Client: What is the target, and where does the binder sit?

Consultant: It is a cupin from Halomonadaceae. The modelled site spans several strands, neighbouring loops and part of a helix. Every structure and effect on binding here comes from computation, not experiment.

Client: The target sequence is: MSMPQPERLHLDSDAATGYPNSPLPVLVYRQVLDISNAEERADAFESMFKRHGWPPAWRYHLYDFDHFHSTAHEALGIFRGQARARLGGPNGQELMLYPGDVLVLPAGVGHASLEADDDFCMVGAYPPDQKPEIERGDPAQLAAAKARVAAVALPEDSPAGGSLAELWREDS

The starting nanobody is: EVQLVESGGGLVQAGESLRLSCAASGSPISKYSVGWYRQPPGKQREGVAAILDGGMTVYAESVKGRFAISKANAKNTVYLQMNSLRPEDTAVYYCKVVTSSRNYWGQGTQVTVSS

Predicted structure:
């Protein structure tokens, strides 16, 4: 059984708001689990991410302020509730997130919750040795943030499976 | 099942400090993400600080540098140290524990900061 191909969302750097974003696309996998129970979905996401080399780090909601991580790629597995998110910083793109969805955010991509169920919750994971900090856009810091983004190592596999090198290749 | 009891609220003057406690029972909170939220008078509840189950801490910009969240696993308790309090910090403060099955909230503790 093959995993559905993810949607790819490209988010350009935003100099006005200081959000580096990434030349790599955000990957959006829809409904990757056939599991109705929220606790089982959470366990399944942690197992999936761990199996593909993205050790799970936490279970929490998406913050309601735009932020990014210039030092780590991020995997998010939505296991409970739904949310309307913004990717790419204050001028970014909106999308709905549902239980069973996986997001892969390249380092640098802004993200925020615009509206969410009170019980919205997701599993967060990062590649080994990649440690995120909570950063906000600052035009004066943009060049430094972009440099850190460019230095983040590319993992071999997507947290949802498959070659990340293939999925993130610009000419593919 | 997790039960949460907040304490440590009260009336203080601007510039003073308070430490809020969120004592949990029924499950070890060392395994869970815990957040502090507040509801100012006439406003929506907003996030203040969180300590995630992986150890990362997050703060609202308005409290960064003034508030500190910590866990005491031996006491199954999460603290919010609030320094340099301002009148705009006046609110009911709630703790929330996030588990795989559901979120648990405490009943809240009132913090009132007079000028």
């Amino acid at each position: 059984m093959s995993m559905p191909q993810p949607e790819r969302l490209h988010l350009d750097s935003d100099a006005a708001t200081g959000y580096p974003n990434s030349p790599l696309p955000v990957l959006v996998y829809r409904q990757v689990l056939d599991i109705s129970n929220a606790e089982e979905r959470a366990d399944a996401f942690e197992s999936m991410f761990k199996r593909h080399g993205w050790p799970p780090a936490w279970r929490y909601h998406l913050y309601d302020f735009d932020h990014f991580h210039s030092t780590a790629h991020e995997a998010l597995g939505i296991f409970r509730g739904q949310a309307r998110a913004r990717l790419g910083g204050p001028n970014g793109q909106e999308l709905m997130l549902y239980p069973g969805d996986v997001l892969v955010l390249p380092a640098g991509v802004g993200h925020a919750s615009l509206e969410a169920d009170d019980d919205f919750c997701m599993v967060g994971a990062y590649p080994p040795d990649q440690k995120p900090e909570i950063e906000r856009g600052d035009p004066a810091q943009l060049a430094a943030a972009k440099a850190r983004v460019a230095a983040v190592a590319l993992p071999e596999d997507s947290p949802a499976g498959g070659s990340l090198a293939e999925l993130w290749r610009e000419d593919s | 099942e997790v039960q949460l009891v907040e304490s440590g609220g009260g009336l203080v003057q601007a510039g003073e400090s308070l430490r809020l406690s969120c004592a949990a029972s029924g499950s070890p909170i060392s395994k869970y993400s815990v957040g502090w939220y507040r509801q100012p008078p006439g406003k929506q509840r907003e996030g203040v600080a969180a300590i995630l189950d992986g150890g990362m801490t997050v703060y609202a910009e308005s409290v960064k540098g003034r508030f500190a969240i910590s866990k005491a696993n031996a006491k199954n308790t999460v603290y919010l140290q609030m320094n340099s309090l301002r009148p705009e910090d006046t609110a009911v403060y709630y703790c929330k524990v996030v588990t795989s099955s559901r979120n648990y909230w405490g009943q809240g503790t009132q913090v009132t900061v007079s000028s």

Numbering is sequential along each chain, with no antibody scheme. Does the p.Asn103Ile variant, in CDR3, bind less well than the start?

Consultant: Yes, it is predicted to bind far less well. Binder Asn103 hydrogen-bonds to target Arg80 and the backbone of target Asp118. Isoleucine's side chain can make neither bond, which may be why this candidate cannot be placed reliably. The start remains the running best.

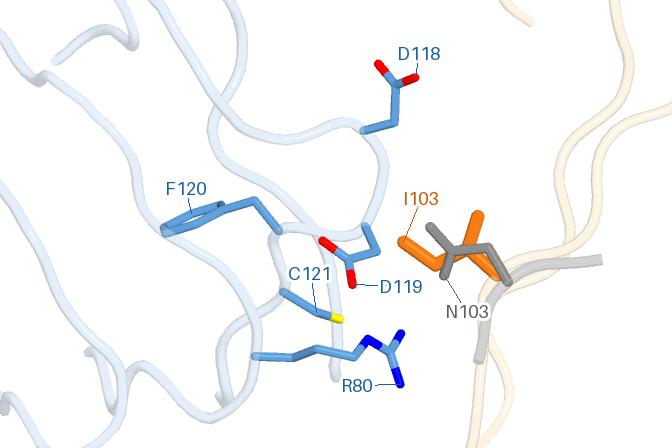
The p.Asn103Ile site, with the old side chain gray, the new one orange, and target residues including Arg80 and Asp118 blue. Dashes in these pictures mark polar contacts in a single prediction; the description keeps to bonds found in a majority of the models.

Client: Does p.Ile29Val, in CDR1, still hold onto the target as well as before?

Consultant: Yes, and even better in the prediction. Neither isoleucine nor the smaller valine keeps a steady contact with the target, so the contacts do not explain the gain. This becomes the running best.

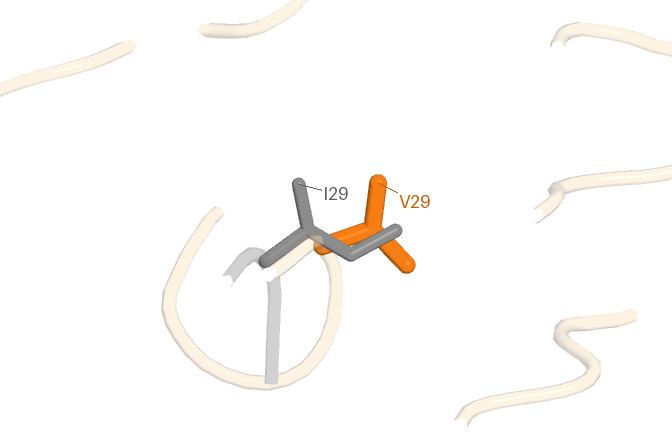
The p.Ile29Val site, with no target residue near enough to draw.

Client: Is p.Asp53Gly, in CDR2, likely to hurt the interaction?

Consultant: Yes, it is expected to hurt. Binder Asp53 rests against target Trp58 and hydrogen-bonds to the backbone of target Arg59, whereas glycine only grazes target Ala57 and Trp58. Hydrogen bonds also vanish between binder Tyr37 and target His61, and between binder Asn103 and target Asp118, suggesting that this side chain helps seat the wider interface.

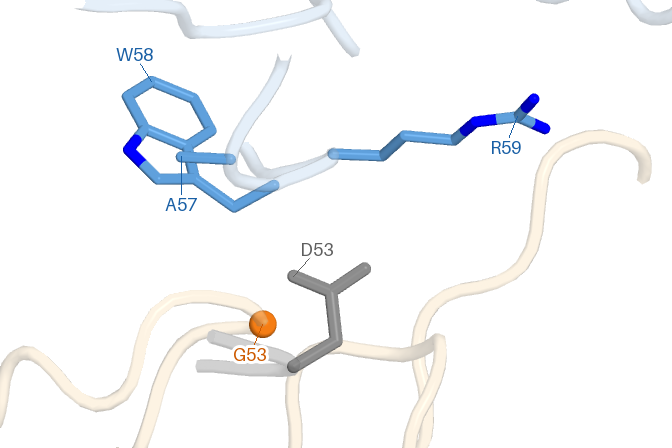
The p.Asp53Gly site beside target Ala57, Trp58 and Arg59.

Client: Does p.Asp53Ala bind less well than the running best?

Consultant: Yes, less well, as modelled. Alanine still lies against target Trp58, but the bond to target Arg59 is lost, along with the same distant hydrogen bonds. Packing alone seems insufficient without a polar group to meet the strand's backbone. Aspartate stays.

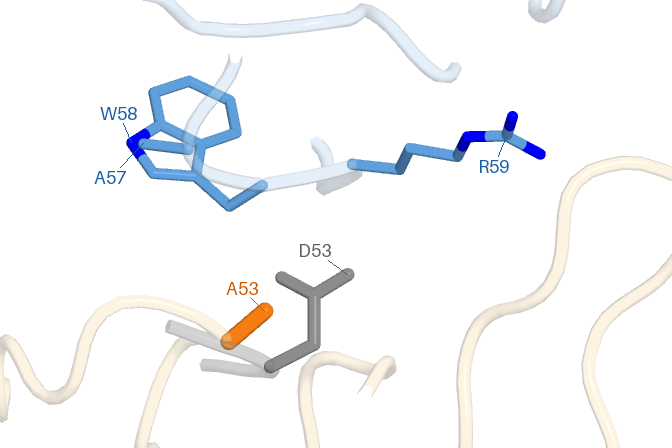
The p.Asp53Ala site with target Ala57, Trp58 and Arg59.

Client: Does p.Arg102Leu, in CDR3, hold on as well as before?

Consultant: No, its predicted hold is far weaker. Binder Arg102 only brushes target Arg80, yet with leucine no dependable bound arrangement emerges. That faint contact does not account for so large a loss, and the mutation is dropped.

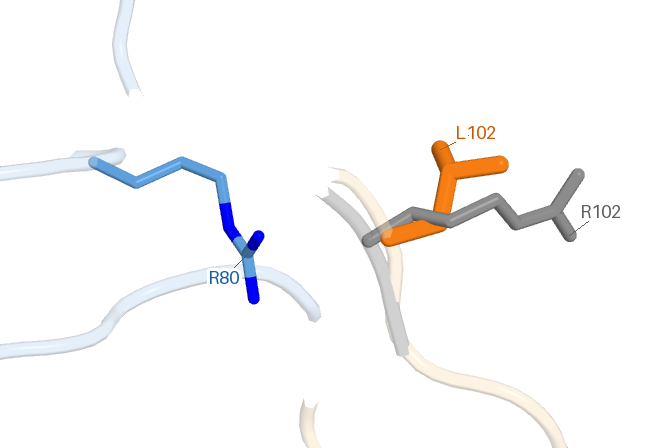
The p.Arg102Leu site near target Arg80.

Client: Could you tell me whether p.Ser100Arg/p.Asn103Ser is likely to hurt?

Consultant: Yes, the prediction is that it hurts badly. In CDR3, Ser100 touches and hydrogen-bonds to target Glu39, while its backbone bonds to target Arg80. Binder Asn103 links target Arg80 and Asp118. The candidate has no trustworthy placement and is set aside. Arginine may crowd the site, or serine may be too short for asparagine's bonds, but their effects cannot be separated.

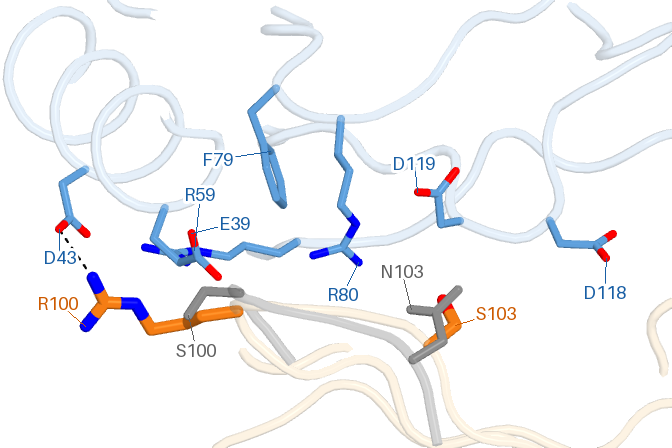
The p.Ser100Arg/p.Asn103Ser sites with target residues including Glu39, Arg80 and Asp118.

Client: Does p.Ser33Ala/p.Asp53Glu bind less well than the running best?

Consultant: Yes, far less well by computation. Ser33 in CDR1 and Asp53 in CDR2 both hydrogen-bond to the backbone of target Arg59, and lie against target Tyr60 and Trp58 respectively. Alanine removes a hydroxyl, and glutamate pushes the carboxylate farther out. Either could upset that pairing, but the candidate's position is too uncertain to tell. Neither is kept.

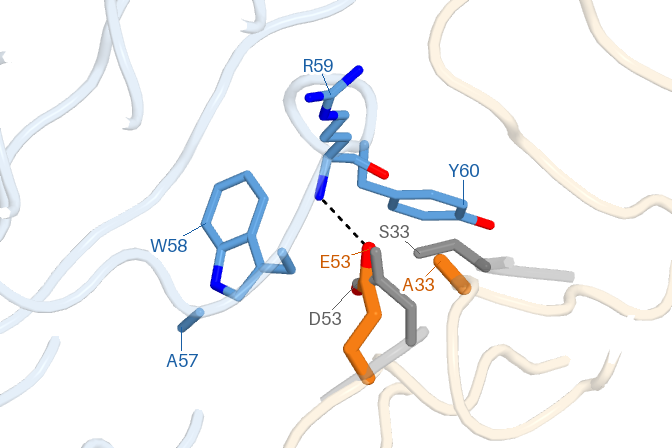
The p.Ser33Ala/p.Asp53Glu sites along target Ala57 to Tyr60.

Client: Does p.Gly54Arg, in CDR2, still hold on as well?

Consultant: Yes, and it is predicted to hold even better. Glycine scarcely reaches target Ala57 and Trp58. Arginine settles against target Pro56 and Ala57 and forms a salt bridge with target Glu46. The added contact plausibly outweighs a lost salt bridge between binder Glu61 and target Arg136. It joins p.Ile29Val in the running best.

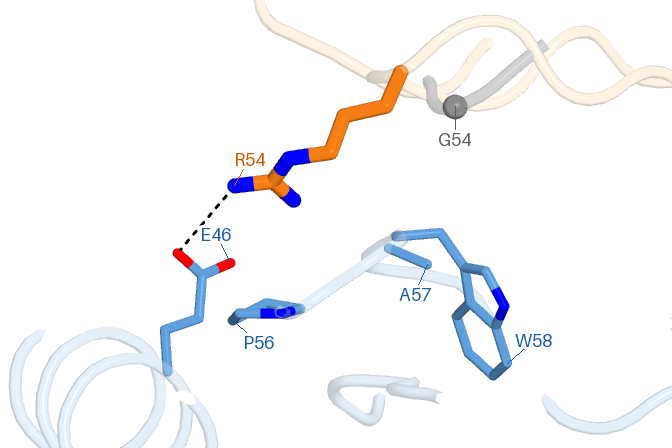
The p.Gly54Arg site with target Glu46, Pro56, Ala57 and Trp58.

Client: Is p.Asp53Asn likely to harm the interaction?

Consultant: No, predicted binding stays about the same. Asparagine is close to aspartate in shape and keeps both the contact with target Trp58 and the bond to the backbone of target Arg59. Geometry therefore seems to matter more than charge here. The running best is unchanged.

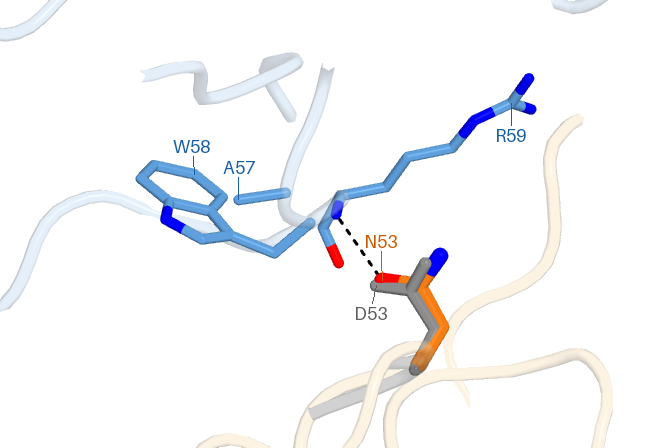
The p.Asp53Asn site beside target Ala57, Trp58 and Arg59.

Client: Does p.Asp53Tyr/p.Ser100Lys bind less well than the running best?

Consultant: Yes, less well in the model. Tyrosine lies against target Ala57 and Trp58 but gives up the backbone bond to target Arg59. Lysine retains the contacts with target Glu39 and Arg80, reaches target Ala42 and forms a salt bridge with target Asp43. However, it puts a positive charge near target Arg59, where serine makes a hydrogen bond.

Elsewhere, binder Arg54 loses target Glu46 and Pro56, binder Met56 meets target Ile134, and binder Glu61 regains target Arg136. Neither mutation can be blamed alone, and neither carries forward.

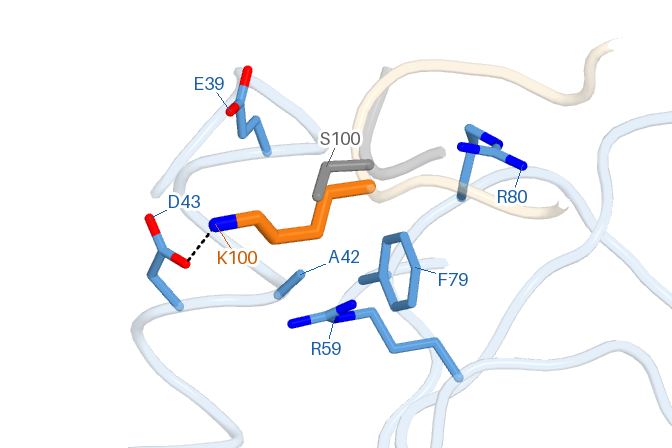
The p.Ser100Lys site with target residues including Glu39, Asp43 and Arg59.

Client: Does p.Asp53Asn/p.Arg54Gln hold onto the target as well as before?

Consultant: No, it is computed to hold far less well. Binder Asn53 preserves aspartate's contacts. Glutamine still touches target Ala57 and bonds to the backbone of target Pro56, but lacks the salt bridge to target Glu46. Since p.Asp53Asn alone changes little, glutamine or the combination seems responsible, though the contacts leave the size of the drop unexplained. The running best stands.

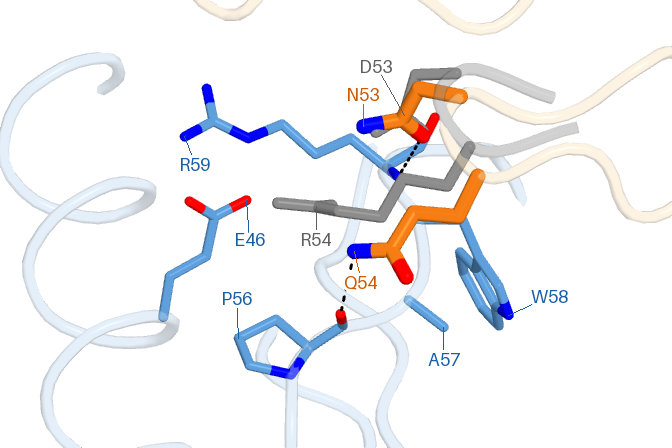
The p.Asp53Asn/p.Arg54Gln sites with target Glu46 and Pro56 to Arg59.

Client: Would p.Asp53Asn/p.Arg54Asn be likely to hurt?

Consultant: No, it is actually predicted to help. Binder Asn53 again keeps its contacts, while binder Asn54 leaves target Glu46 and Pro56 and nestles against target Ala57 and Trp58. Binder Glu61 recovers its salt bridge with target Arg136. The bridge to target Glu46 thus looks dispensable, and the shorter amide may fit this strand better than glutamine. Both mutations enter the running best.

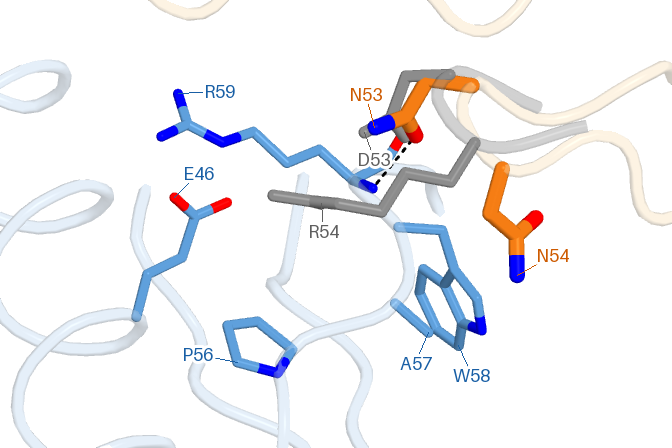
The p.Asp53Asn/p.Arg54Asn sites with target Glu46 and Pro56 to Arg59.

Client: Does p.Leu52Ala, in CDR2, bind less well than the running best?

Consultant: Yes, predicted binding is far weaker. Binder Leu52 sits against the aromatic rings of target Trp58 and Tyr60. Alanine is probably too small to cover that hydrophobic surface, and the candidate finds no convincing placement. Leucine stays.

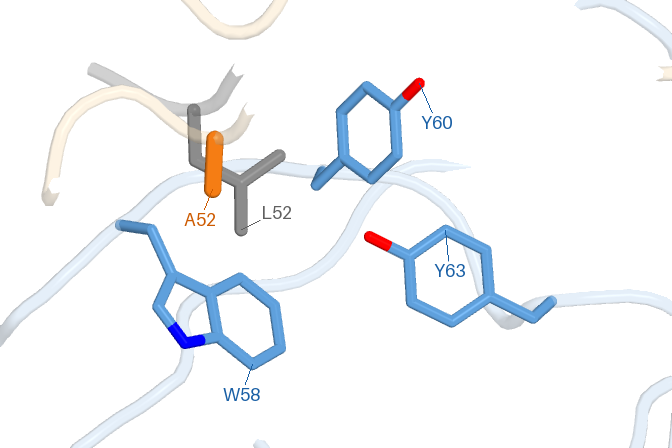
The p.Leu52Ala site with target Trp58, Tyr60 and Tyr63.

Client: Does p.Ser101Arg, in CDR3, still hold on as well?

Consultant: Yes, about as well, as modelled. Serine only skims target Arg80, while arginine leans on target Glu39 and forms a salt bridge with it. The cost of stripping water from the charges and restraining a long side chain may cancel the benefit. It is not carried forward.

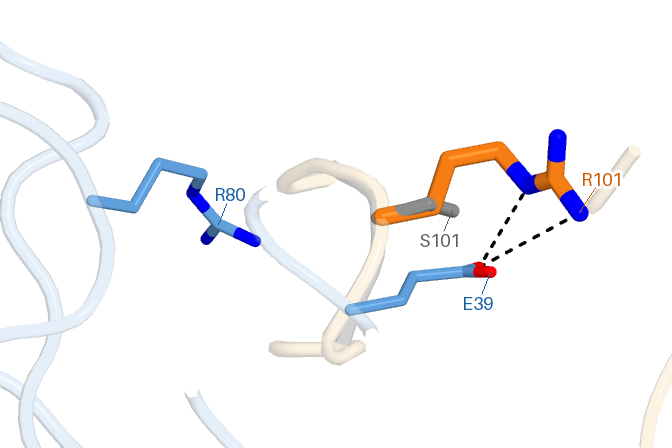
The p.Ser101Arg site with target Glu39 and Arg80.

Client: Is p.Gly35Tyr, in CDR1, likely to hurt the interaction?

Consultant: Yes, it is expected to hurt greatly. Binder Gly35 lies just within reach of target Tyr60, and with tyrosine the complex cannot be modelled reliably. There is probably no room for another ring there, so glycine stays.

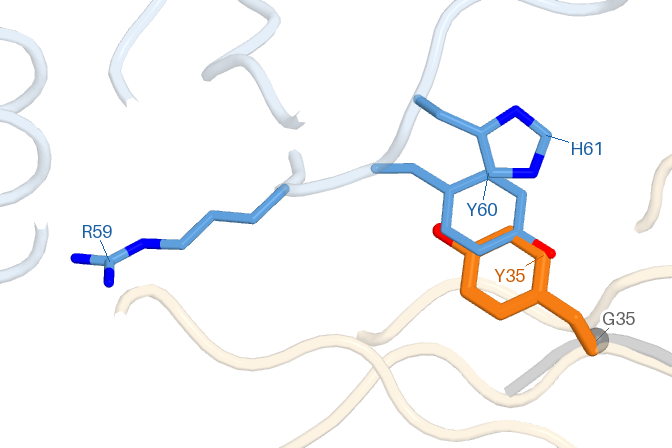
The p.Gly35Tyr variant laid onto the earlier design's pose, with target Arg59, Tyr60 and His61.

Client: Which design is best overall?

Consultant: Relative to the start, it carries p.Ile29Val/p.Asp53Asn/p.Gly54Asn. It is predicted to bind far better, with a confidently modelled interface.

Its sequence is: EVQLVESGGGLVQAGESLRLSCAASGSPVSKYSVGWYRQPPGKQREGVAAILNNGMTVYAESVKGRFAISKANAKNTVYLQMNSLRPEDTAVYYCKVVTSSRNYWGQGTQVTVSS

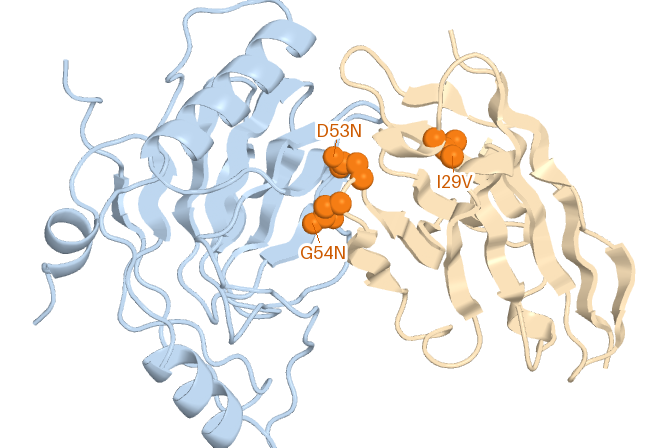
The whole final complex, with the target pale blue, the binder pale orange and the side chains of p.Ile29Val/p.Asp53Asn/p.Gly54Asn as orange spheres.

Client: What does this target want from a binder?

Consultant: The predictions favor hydrophobic cover for its aromatic residues, combined with hydrogen bonds to its backbone. Binder Leu52 covers target Trp58 and Tyr60, helped at the latter by binder Ala50 and Val98, while framework Tyr37 bonds to target Tyr60 and His61. Binder Ser33 and an aspartate or asparagine at 53 meet the backbone of target Arg59. At binder position 54, asparagine fares best, alongside Asn53, and arginine beats glycine.

Around this core, they favor binder Asn103 bonding to target Arg80 and Asp118, with the CDR3 backbone also holding that arginine. Binder Met56 and Val58 cover the target loops around Pro132 and Tyr63, and binder Glu61 pairs with target Arg136. Binder Val29 and Arg102 are preferred for reasons the contacts do not show.

In the binder, the predictions argue against bulk at 35, trimming Leu52, losing the hydrogen bonds at 53 or 103, and glutamine at 54 beside Asn53. An extra salt bridge does not by itself ensure better predicted binding.